The site on this Paenibacillus HTH araC/xylS-type domain-containing protein posed a problem of mixed chemistry. Acidic and basic side chains lay among exposed hydrophobic ones, across both helices and loops, so an antibody Fv had to accommodate charges of either sign while covering nonpolar surface. All structures, and all gains, losses and neutral effects described here, were computed rather than measured.

Target sequence: MNYSPNYLTKVFRKETGVNFSDYLSEYRMNMAKQWLLETDMKIFEIAEKLKYNTPANFIRYFRKLGGTTPGQYRDSFLKK

Starting Fv: VH: EVQLQQSGPELVKPGASVKISCKASGYIFTNSRINWMKQSPEKSLEWIGEISPRNGKTTDNQKFKAKATLTVDKSSSTAYMQLKSLTSEDSAVYYCARDPEGYWGQGTSVTVSS VL: DIVLTQSPASLAVSLGQRATISCRASESTENVDNIIMQWYQQKPGQPPKVLIYATDILHSGVPARFSGSGSGTDFSLNIHPVEEDDIAMYFCQQSSKNRATFGGGTKLEIK

Structure prediction before any mutation:
């Protein structure tokens, strides 16, 4: 039995308490932050791996959600 | 804060080699790749290659593959570029730069004189 | 390789007016929507300084009178209003998979 995308989205929200779009956005943002701090991946490599349409869209989205660019985020944390 | 400090000017004879240093400070050296650029006297810019400080892996412009060798020393947070078999065509200012957001070193002038 | 054709090579603009510098990328077999265009300002005796990255995002500390735009293969840097401090060389740069290339440069002068 095949379920429509709308039905699956509703089931996801009912079972998890969040909608799927918000869950995906949070997941992508958490992965981006992790890779920025733990690797030397370029910004466009991160955007590509997280399936953003363009690196510019990724940078704008990251800035919108986090208030800084990915490069600024990477620089704001110094591990001691 | 973020600084890339390059070694001083070089005056060398044709056929010699030179090793330019690029000392990084103000960030975690292994979290960003280092790029090298050549700027000729006519001001044109060319990308030479990129090196990962984390594992030493390079991505090289084929034009410069036989000319330039890129290395890093993690313990001193320093990237190096060796230019070999120098000719007058290699006379230029050479820059290191950190990816992303384009923090550049001050440049190293190399003059090859006969 | 993606070739960047920058125009004009030299530009003279009156103070307070608009300067527009174009950068056109050659077509390639790669997806052109992945072109990351950056713009640099370079004053004599200094290294290039990033103004704009990712086509239209101002670098930290760059005045809002600088702006970038473009899509596909056609990109531009806009300066409005032009000030005396803007006398410099300007370069575009793209970074695609495994290779960066630069435009030939544009010298901006004040009329």
């Amino acid at each position: 039995m095949n379920y429509s995308p709308n039905y699956l989205t509703k089931v996801f929200r009912k079972e998890t308490g969040v909608n799927f779009s918000d869950y995906l956005s949070e997941y992508r943002m958490n992965m981006a932050k992790q890779w920025l701090l733990e690797t030397d991946m370029k910004i466009f490599e991160i955007a590509e791996k997280l399936k953003y349409n363009t690196p510019a869209n990724f940078i704008r989205y990251f800035r919108k959600l986090g208030g800084t660019t990915p490069g600024q985020y990477r620089d704001s944390f110094l591990k001691k | 804060e973020v600084q890339l400090q390059q070694s001083g000017p070089e005056l060398v004879k044709p056929g010699a080699s030179v090793k330019i240093s690029c000392k990084a400070s103000g960030y975690i050296f292994t979290n960003s790749r280092i790029n090298w650029m050549k700027q000729s006297p006519e001001k044109s810019l060319e990308w030479i290659g990129e090196i990962s400080p984390r594992n030493g892996k390079t991505t090289d412009n084929q034009k410069f593959k036989a000319k330039a060798t890129l290395t890093v020393d993690k313990s001193s947070s320093t990237a190096y570029m060796q230019l070999k078999s120098l000719t007058s065509e290699d006379s230029a200012v050479y820059y290191c730069a950190r990816d992303p957001e384009g923090y550049w070193g001050q440049g190293t002038s190399v003059t090859v004189s006969s | 390789d993606i070739v960047l054709t920058q125009s004009p090579a030299s530009l003279a603009v009156s103070l307070g007016q608009r300067a527009t510098i174009s950068c056109r990328a050659s077509e390639s077999t790669e997806n052109v929507d992945n072109i990351i265009m950056q713009w640099y300002q370079q004053k004599p005796g200094q290294p290039p300084k990033v103004l704009i990255y990712a086509t239209d995002i101002l670098h930290s500390g760059v005045p809002a009178r600088f702006s970038g735009s473009g899509s596909g293969t056609d990109f531009s840097l806009n300066i409005h209003p032009v000030e005396e401090d803007d006398i410099a060389m300007y370069f575009c740069q793209q970074s695609s998979k495994n290779r960066a290339t630069f435009g030939g440069g544009t010298k901006l002068e004040i009329k």

Residues were numbered sequentially along each chain, not by an antibody scheme. Each trial was built on and compared with the reference, meaning the best design up to that point.

## Trial 1: light-chain D56E

Light-chain Asp56, in CDR-L2, formed a salt bridge with target Arg60. With D56E, the binder was predicted to bind far more tightly, and it became the reference. Glu56 kept the bridge and also packed against target Ala56 and Arg60, probably because its extra methylene gave it more reach. Elsewhere, heavy-chain Asp99 gained a salt bridge to target Lys42, while light-chain Tyr53 lost contact with target Thr69.

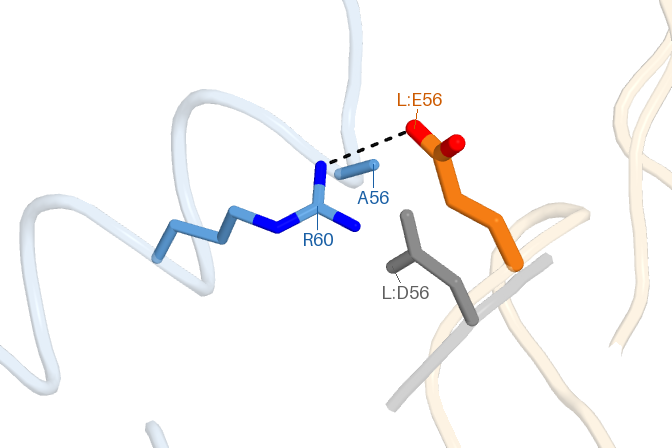
Light-chain D56E, with the old side chain in gray, the new one in orange, and target Ala56 and Arg60 in blue. These views use one predicted model apiece and draw its polar contacts as dashes; the discussion ignores those that don't recur across predictions.

## Trial 2: heavy-chain R54Q and D99R, light-chain I57L

Heavy-chain Arg54 contacted target Thr39 and the Glu38 backbone, heavy-chain Asp99 paired with target Lys42, and light-chain Ile57 lay against target Ala56, Ile59 and Arg60. The three substitutions were predicted to be highly detrimental to binding. No reliable complex emerged. Placing arginine near target Lys42 may have turned attraction into repulsion, although that change was not tested alone.

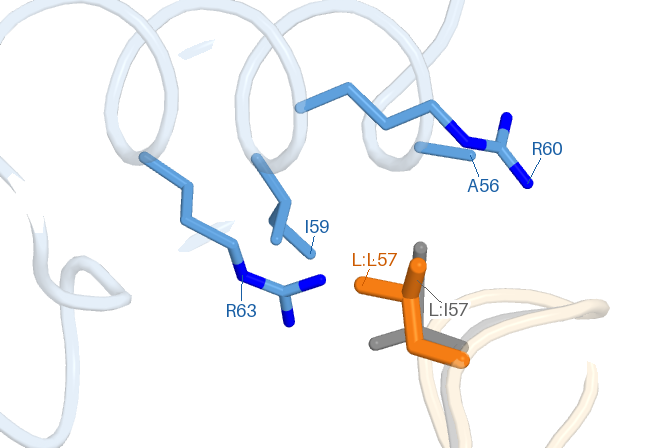
Light-chain I57L, overlaid on the earlier pose, with target Ala56, Ile59, Arg60 and Arg63.

## Trial 3: heavy-chain N31V and R33Y, light-chain I35K

Heavy-chain Asn31 hydrogen-bonded through its backbone to target Arg74, and heavy-chain Arg33 formed salt bridges with target Asp40 and Glu45. Light-chain Ile35 had no consistent partner. In this variant, the modelled interaction was strongly disfavoured. Its binding geometry was uncertain, and the loss could not be assigned to any one substitution.

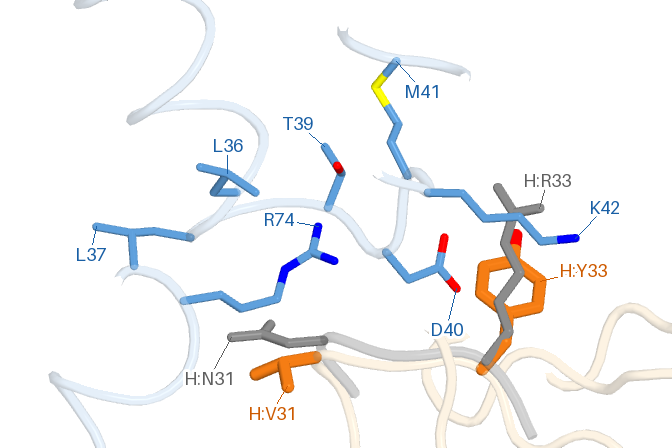
Heavy-chain R33Y and N31V, overlaid on the earlier pose, near target Leu37, Asp40, Lys42 and Arg74.

## Trial 4: heavy-chain I28W

Heavy-chain Ile28, in CDR-H1, rested on target Leu78. In predicted binding, I28W made the design inferior to the reference. The tryptophan contacted target Phe77 and Lys80 instead, suggesting that the large ring could not reproduce the fit of a compact aliphatic group against the leucine.

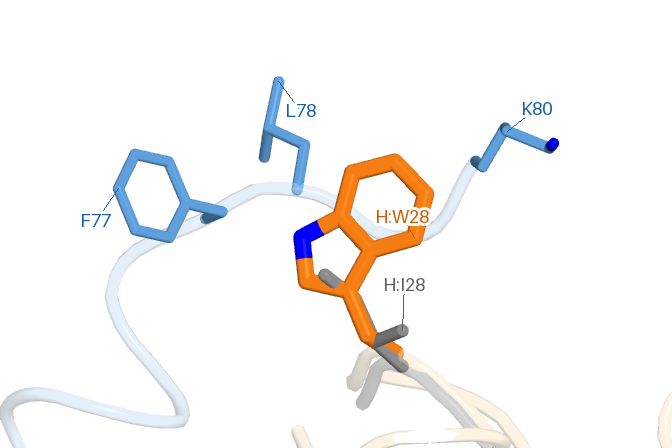
Heavy-chain I28W with target Phe77, Leu78 and Lys80.

## Trial 5: light-chain A54P

Light-chain Ala54, in CDR-L2, sat against target Pro55. The computed affinity with A54P trailed that of the reference by a wide margin. The new proline touched target Ile59, while light-chain Glu56 lost its packing on target Ala56 and Arg60, and light-chain Ile57 lost its contact with target Ala56. Proline's constrained backbone probably disturbed how the loop sat on the helix.

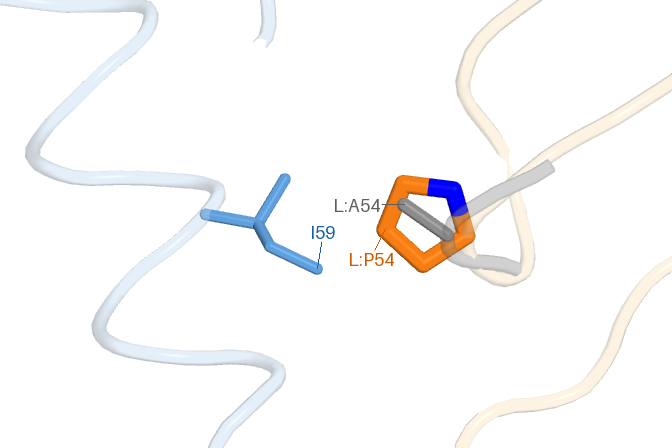
Light-chain A54P near target Ile59, with the old binder overlaid on the new pose.

## Trial 6: heavy-chain R98N

Heavy-chain Arg98, in CDR-H3, formed a salt bridge with target Asp75. R98N greatly weakened predicted affinity. The variant could not be placed with confidence, plausibly because the short, neutral asparagine could not replace that ion pair.

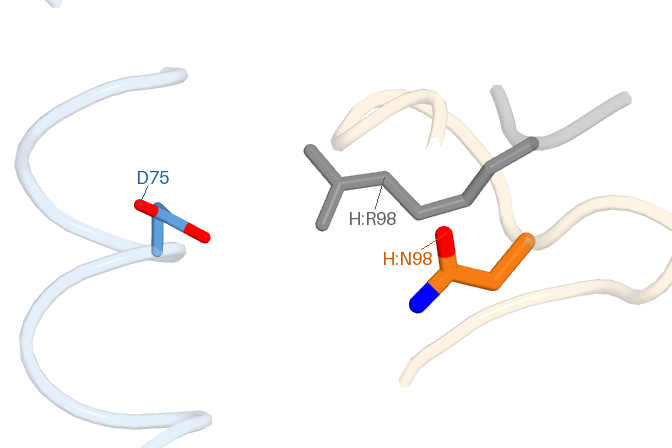
Heavy-chain R98N with target Asp75.

## Trial 7: heavy-chain R33H, P100E and E101L

Heavy-chain Arg33 paired with target Asp40 and Glu45 but also lay near the like charge of target Lys42. In CDR-H3, Pro100 packed against target Ile43, and Glu101 only grazed target Thr69, Gly71 and Gln72. The triple variant was predicted to bind about as tightly as the reference and was not kept.

In the heavy chain, His33 hydrogen-bonded to target Asp40 and Lys42, and Glu100 packed against target Lys42 and Ile43, bonding to the latter's backbone. Leu101 made no lasting contact, and Asn31 lost its bond to target Arg74. Gains and losses may have cancelled.

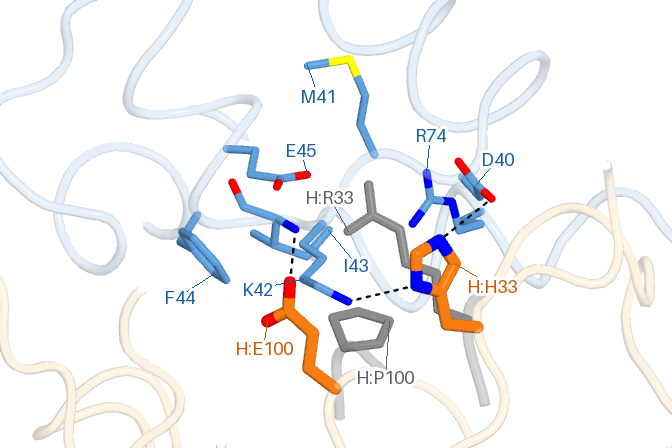
Heavy-chain R33H and P100E with target Asp40, Lys42, Ile43, Glu45 and Arg74.

## Trial 8: heavy-chain R54Y, light-chain E56Q and I57W

Heavy-chain Arg54 bonded to the target Glu38 backbone, light-chain Glu56 paired with target Arg60, and light-chain Ile57 covered target Ala56, Ile59 and Arg60. Together, the substitutions were expected to be very harmful to binding. No dependable pose was found. The lost negative charge or crowding by the two aromatic rings could have been responsible.

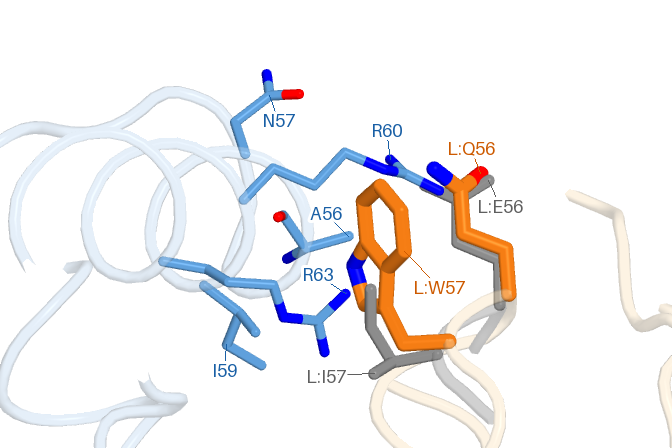
Light-chain I57W and E56Q, overlaid on the earlier pose, with target Ala56, Ile59, Arg60 and Arg63.

## Trial 9: heavy-chain N31R

Heavy-chain Asn31, in CDR-H1, packed against target Arg74 and bonded to it through its own backbone. Under N31R, the predicted interaction was favoured, and the variant became the reference. Arg31 retained those contacts, packed against target Leu37, and hydrogen-bonded to the backbones of target Leu37 and Arg74. Its length and multiple donors probably let it reach carbonyls more effectively than asparagine.

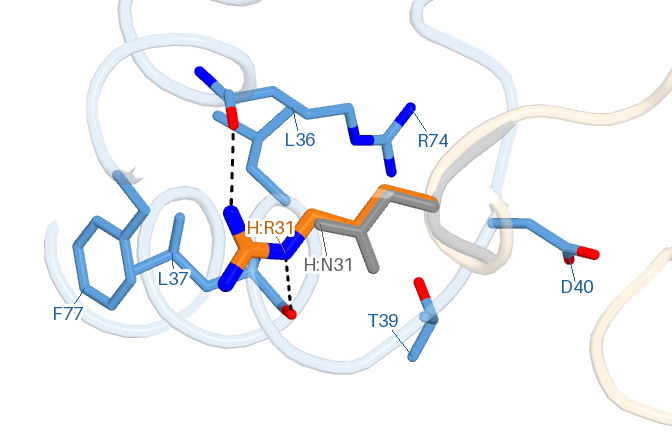
Heavy-chain N31R with target Leu36, Leu37, Arg74 and Phe77.

## Trial 10: heavy-chain R33H

Heavy-chain Arg33, in CDR-H1, still bridged target Asp40 and Glu45 beside target Lys42. In modelled binding, R33H left the design roughly on par with the reference, which was retained. His33 lacked both salt bridges but hydrogen-bonded to target Asp40 and kept the packing on Asp40 and Lys42. Relief of repulsion from the lysine may have offset the lost ion pairs.

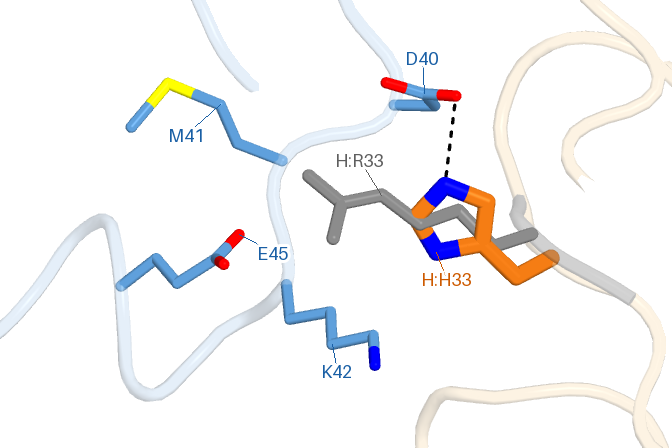
Heavy-chain R33H with target Asp40, Met41, Lys42 and Glu45.

## Trial 11: heavy-chain E101D

Heavy-chain Glu101 made only marginal contact with target Thr69, Gly71 and Gln72. The computed affinity with E101D about equalled that of the reference, and the substitution was not adopted. Asp101 lay near the like charge of target Asp75, and heavy-chain Arg54 lost its bond to the target Glu38 backbone. Neither change appeared to cost much.

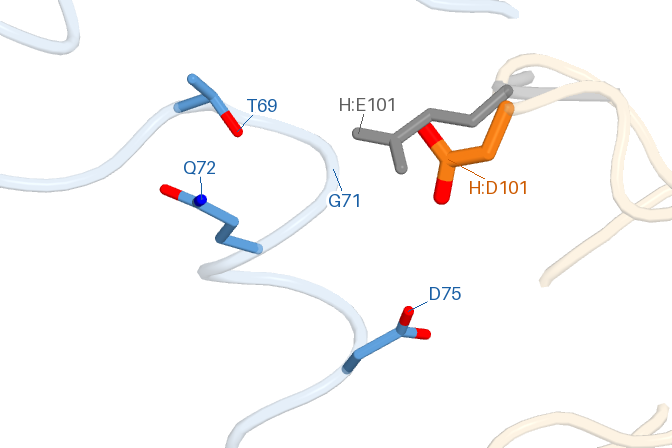
Heavy-chain E101D with target Thr69, Gly71, Gln72 and Asp75.

## Trial 12: heavy-chain R33E

This substitution reversed the charge of heavy-chain Arg33, the partner of target Asp40 and Glu45. R33E sharply reduced predicted affinity and left the complex poorly defined. Since histidine had been tolerated without the salt bridges, repulsion from the two target carboxylates was a likelier cause than loss of the bridges alone.

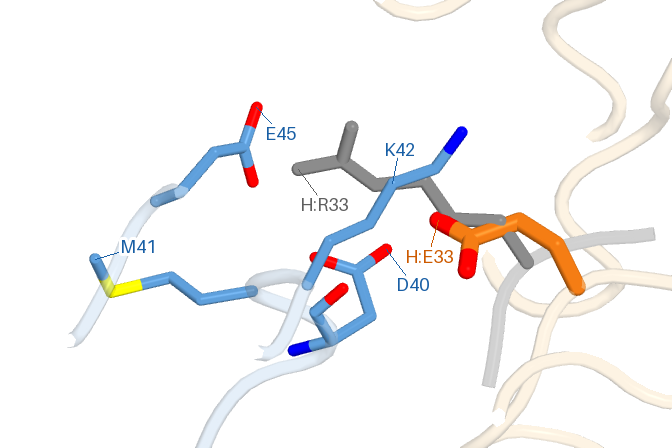
Heavy-chain R33E with target Asp40, Met41, Lys42 and Glu45.

## Trial 13: heavy-chain R33H and P100E, light-chain Y53N

Heavy-chain Arg33 engaged target Asp40, Lys42 and Glu45, heavy-chain Pro100 touched target Ile43, and light-chain framework Tyr53 lay against target Ile59. With all three replaced, the binder was predicted to bind more tightly and became the reference.

Heavy-chain His33 hydrogen-bonded to target Asp40, while heavy-chain Glu100 packed against target Ile43 and Gly71 and formed a salt bridge with target Arg74. Light-chain Asn53 had no stable contact, but light-chain Ser60 gained a hydrogen bond to target Gln72, and heavy-chain Glu101 settled against target Gly71. The new bridge, absent in trial 7, may have helped, but neither P100E nor Y53N was tested alone.

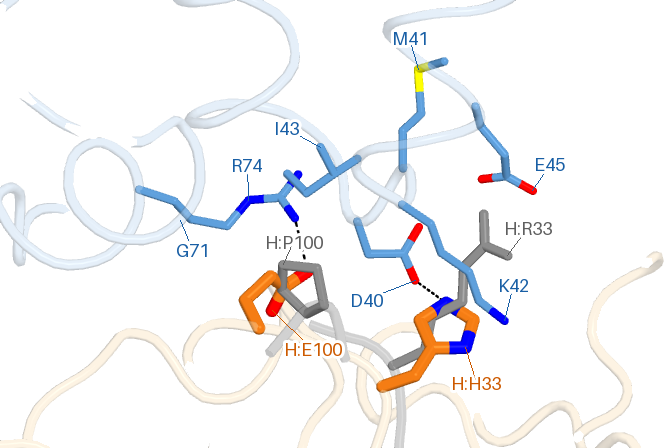
Heavy-chain R33H and P100E with target Asp40, Lys42, Ile43, Gly71 and Arg74.

## Trial 14: heavy-chain S52T

Heavy-chain Ser52, in CDR-H2, hydrogen-bonded to target Asp40. S52T was predicted to be about neutral for binding and was not carried forward. Thr52 scarcely reached the aspartate, and heavy-chain His33 also lost its bond to it. Heavy-chain Arg54 exchanged its bond to the target Glu38 backbone for a salt bridge with target Asp40, which possibly compensated.

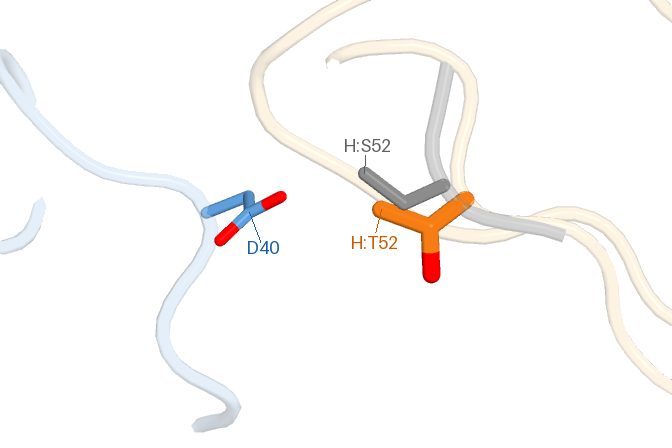
Heavy-chain S52T with target Asp40.

## Trial 15: heavy-chain R98Y

Heavy-chain Arg98 remained paired with target Asp75. With R98Y, the computed interaction was heavily disfavoured, and no convincing pose resulted. Neither a small amide nor a large phenol had substituted for arginine, suggesting that the positive charge mattered here.

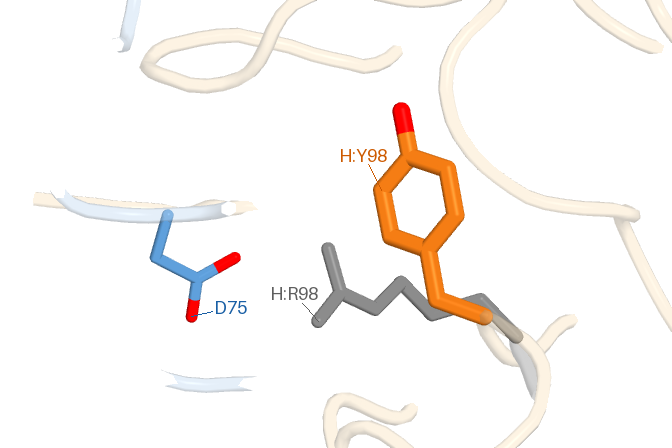
Heavy-chain R98Y with target Asp75.

## Trial 16: heavy-chain Y27L and H33W, light-chain S95N

Heavy-chain Tyr27 brushed target Asp75 and Leu78, heavy-chain His33 contacted target Asp40 and Lys42, and light-chain Ser95 had no regular partner. In predicted binding, the variant was far inferior to the reference.

In the heavy chain, Trp33 kept the histidine's contacts and added a bond to the target Asp40 backbone, while Glu100 lost target Gly71 and Glu101 lost a hydrogen bond to target Thr69. The other two substituted positions stayed peripheral, and further contacts formed elsewhere, so the contacts did not explain the size of the decline.

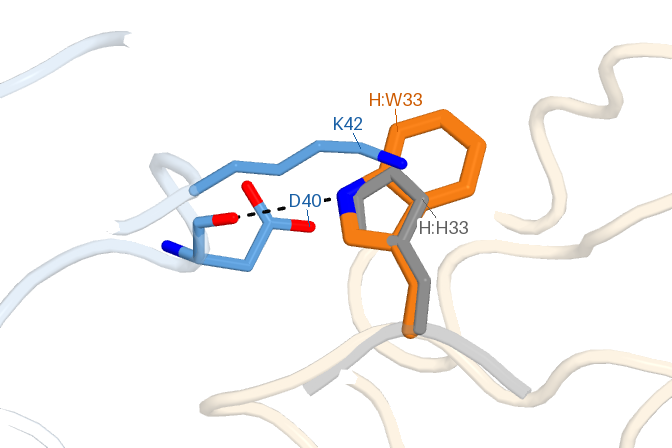
Heavy-chain H33W with target Asp40 and Lys42.

## Trial 17: heavy-chain G26N and R31I, light-chain S60D

Heavy-chain Gly26 lightly touched target Leu78, and light-chain Ser60 bonded to target Gln72. Heavy-chain Arg31 by now hydrogen-bonded to the backbones of target Leu37, Arg74, Phe77 and Lys79. The variant's expected affinity fell far below that of the reference, and its placement was unresolved. An isoleucine side chain could not have donated those hydrogen bonds, a plausible cause, though the other substitutions may have contributed.

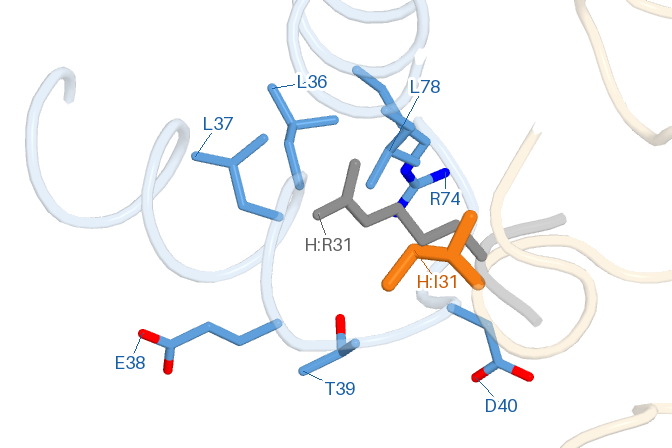
Heavy-chain R31I with target Leu37, Glu38, Arg74 and Leu78.

## Trial 18: light-chain L58I

Light-chain Leu58, in CDR-L2, made glancing contact with target Arg63. L58I left predicted affinity essentially unchanged, and the reference stood. Ile58 was similarly peripheral, which probably explained the tolerance.

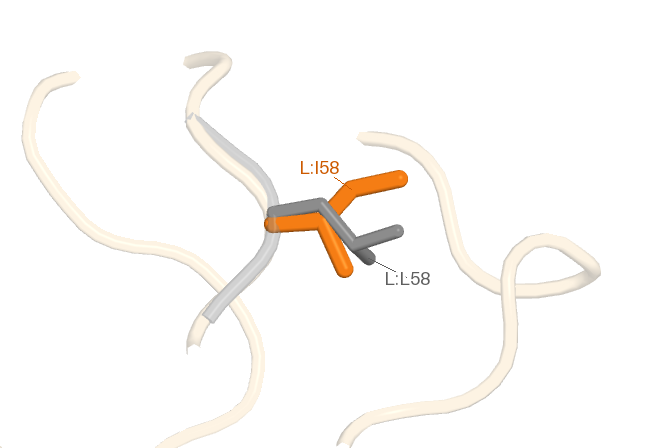
Light-chain L58I, with no target residue close enough to be drawn.

## The resulting design and the target's preferences

The best design was that of trial 13, carrying heavy-chain N31R, R33H and P100E and light-chain Y53N and D56E. It was predicted to bind far better than the starting Fv, with moderate confidence in the modelled interface.

Final Fv: VH: EVQLQQSGPELVKPGASVKISCKASGYIFTRSHINWMKQSPEKSLEWIGEISPRNGKTTDNQKFKAKATLTVDKSSSTAYMQLKSLTSEDSAVYYCARDEEGYWGQGTSVTVSS VL: DIVLTQSPASLAVSLGQRATISCRASESTENVDNIIMQWYQQKPGQPPKVLINATEILHSGVPARFSGSGSGTDFSLNIHPVEEDDIAMYFCQQSSKNRATFGGGTKLEIK

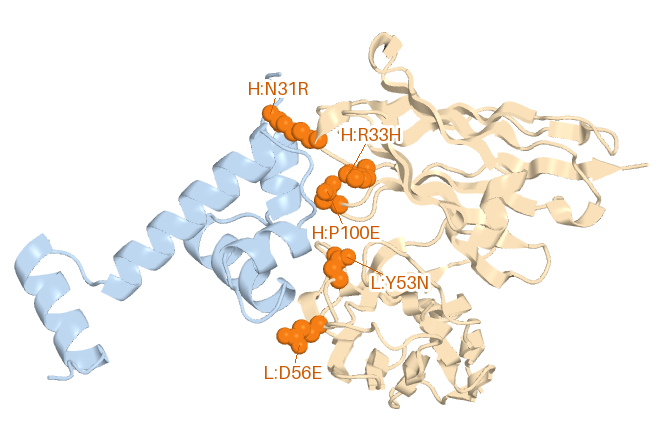
The whole final complex, with the target in pale blue, the binder in pale orange, and side chains that differ from the start as orange spheres.

The predictions favoured long, charged side chains at three positions: light-chain Glu56 against target Arg60, heavy-chain Arg98 against target Asp75, and heavy-chain Arg31 donating hydrogen bonds to the target backbone around Leu37 and Arg74. Heavy-chain Glu100, paired with target Arg74, was favoured only as part of a combination. Facing target Asp40 and Lys42, heavy-chain position 33 accepted arginine or histidine, supported by serine or threonine at position 52 and by Glu50, which was never varied. Compact nonpolar residues suited the hydrophobic patches, with heavy-chain Ile28 on target Leu78, and light-chain Ile36, Ala54 and Ile57 across target Phe44, Pro55, Ala56 and Ile59.

The predictions argued against an acid at heavy-chain position 33, neutral replacements for heavy-chain Arg98, tryptophan at heavy-chain position 28 and proline at light-chain position 54. Conservative changes at marginal contacts, as at heavy-chain position 101 and light-chain position 58, offered no predicted benefit.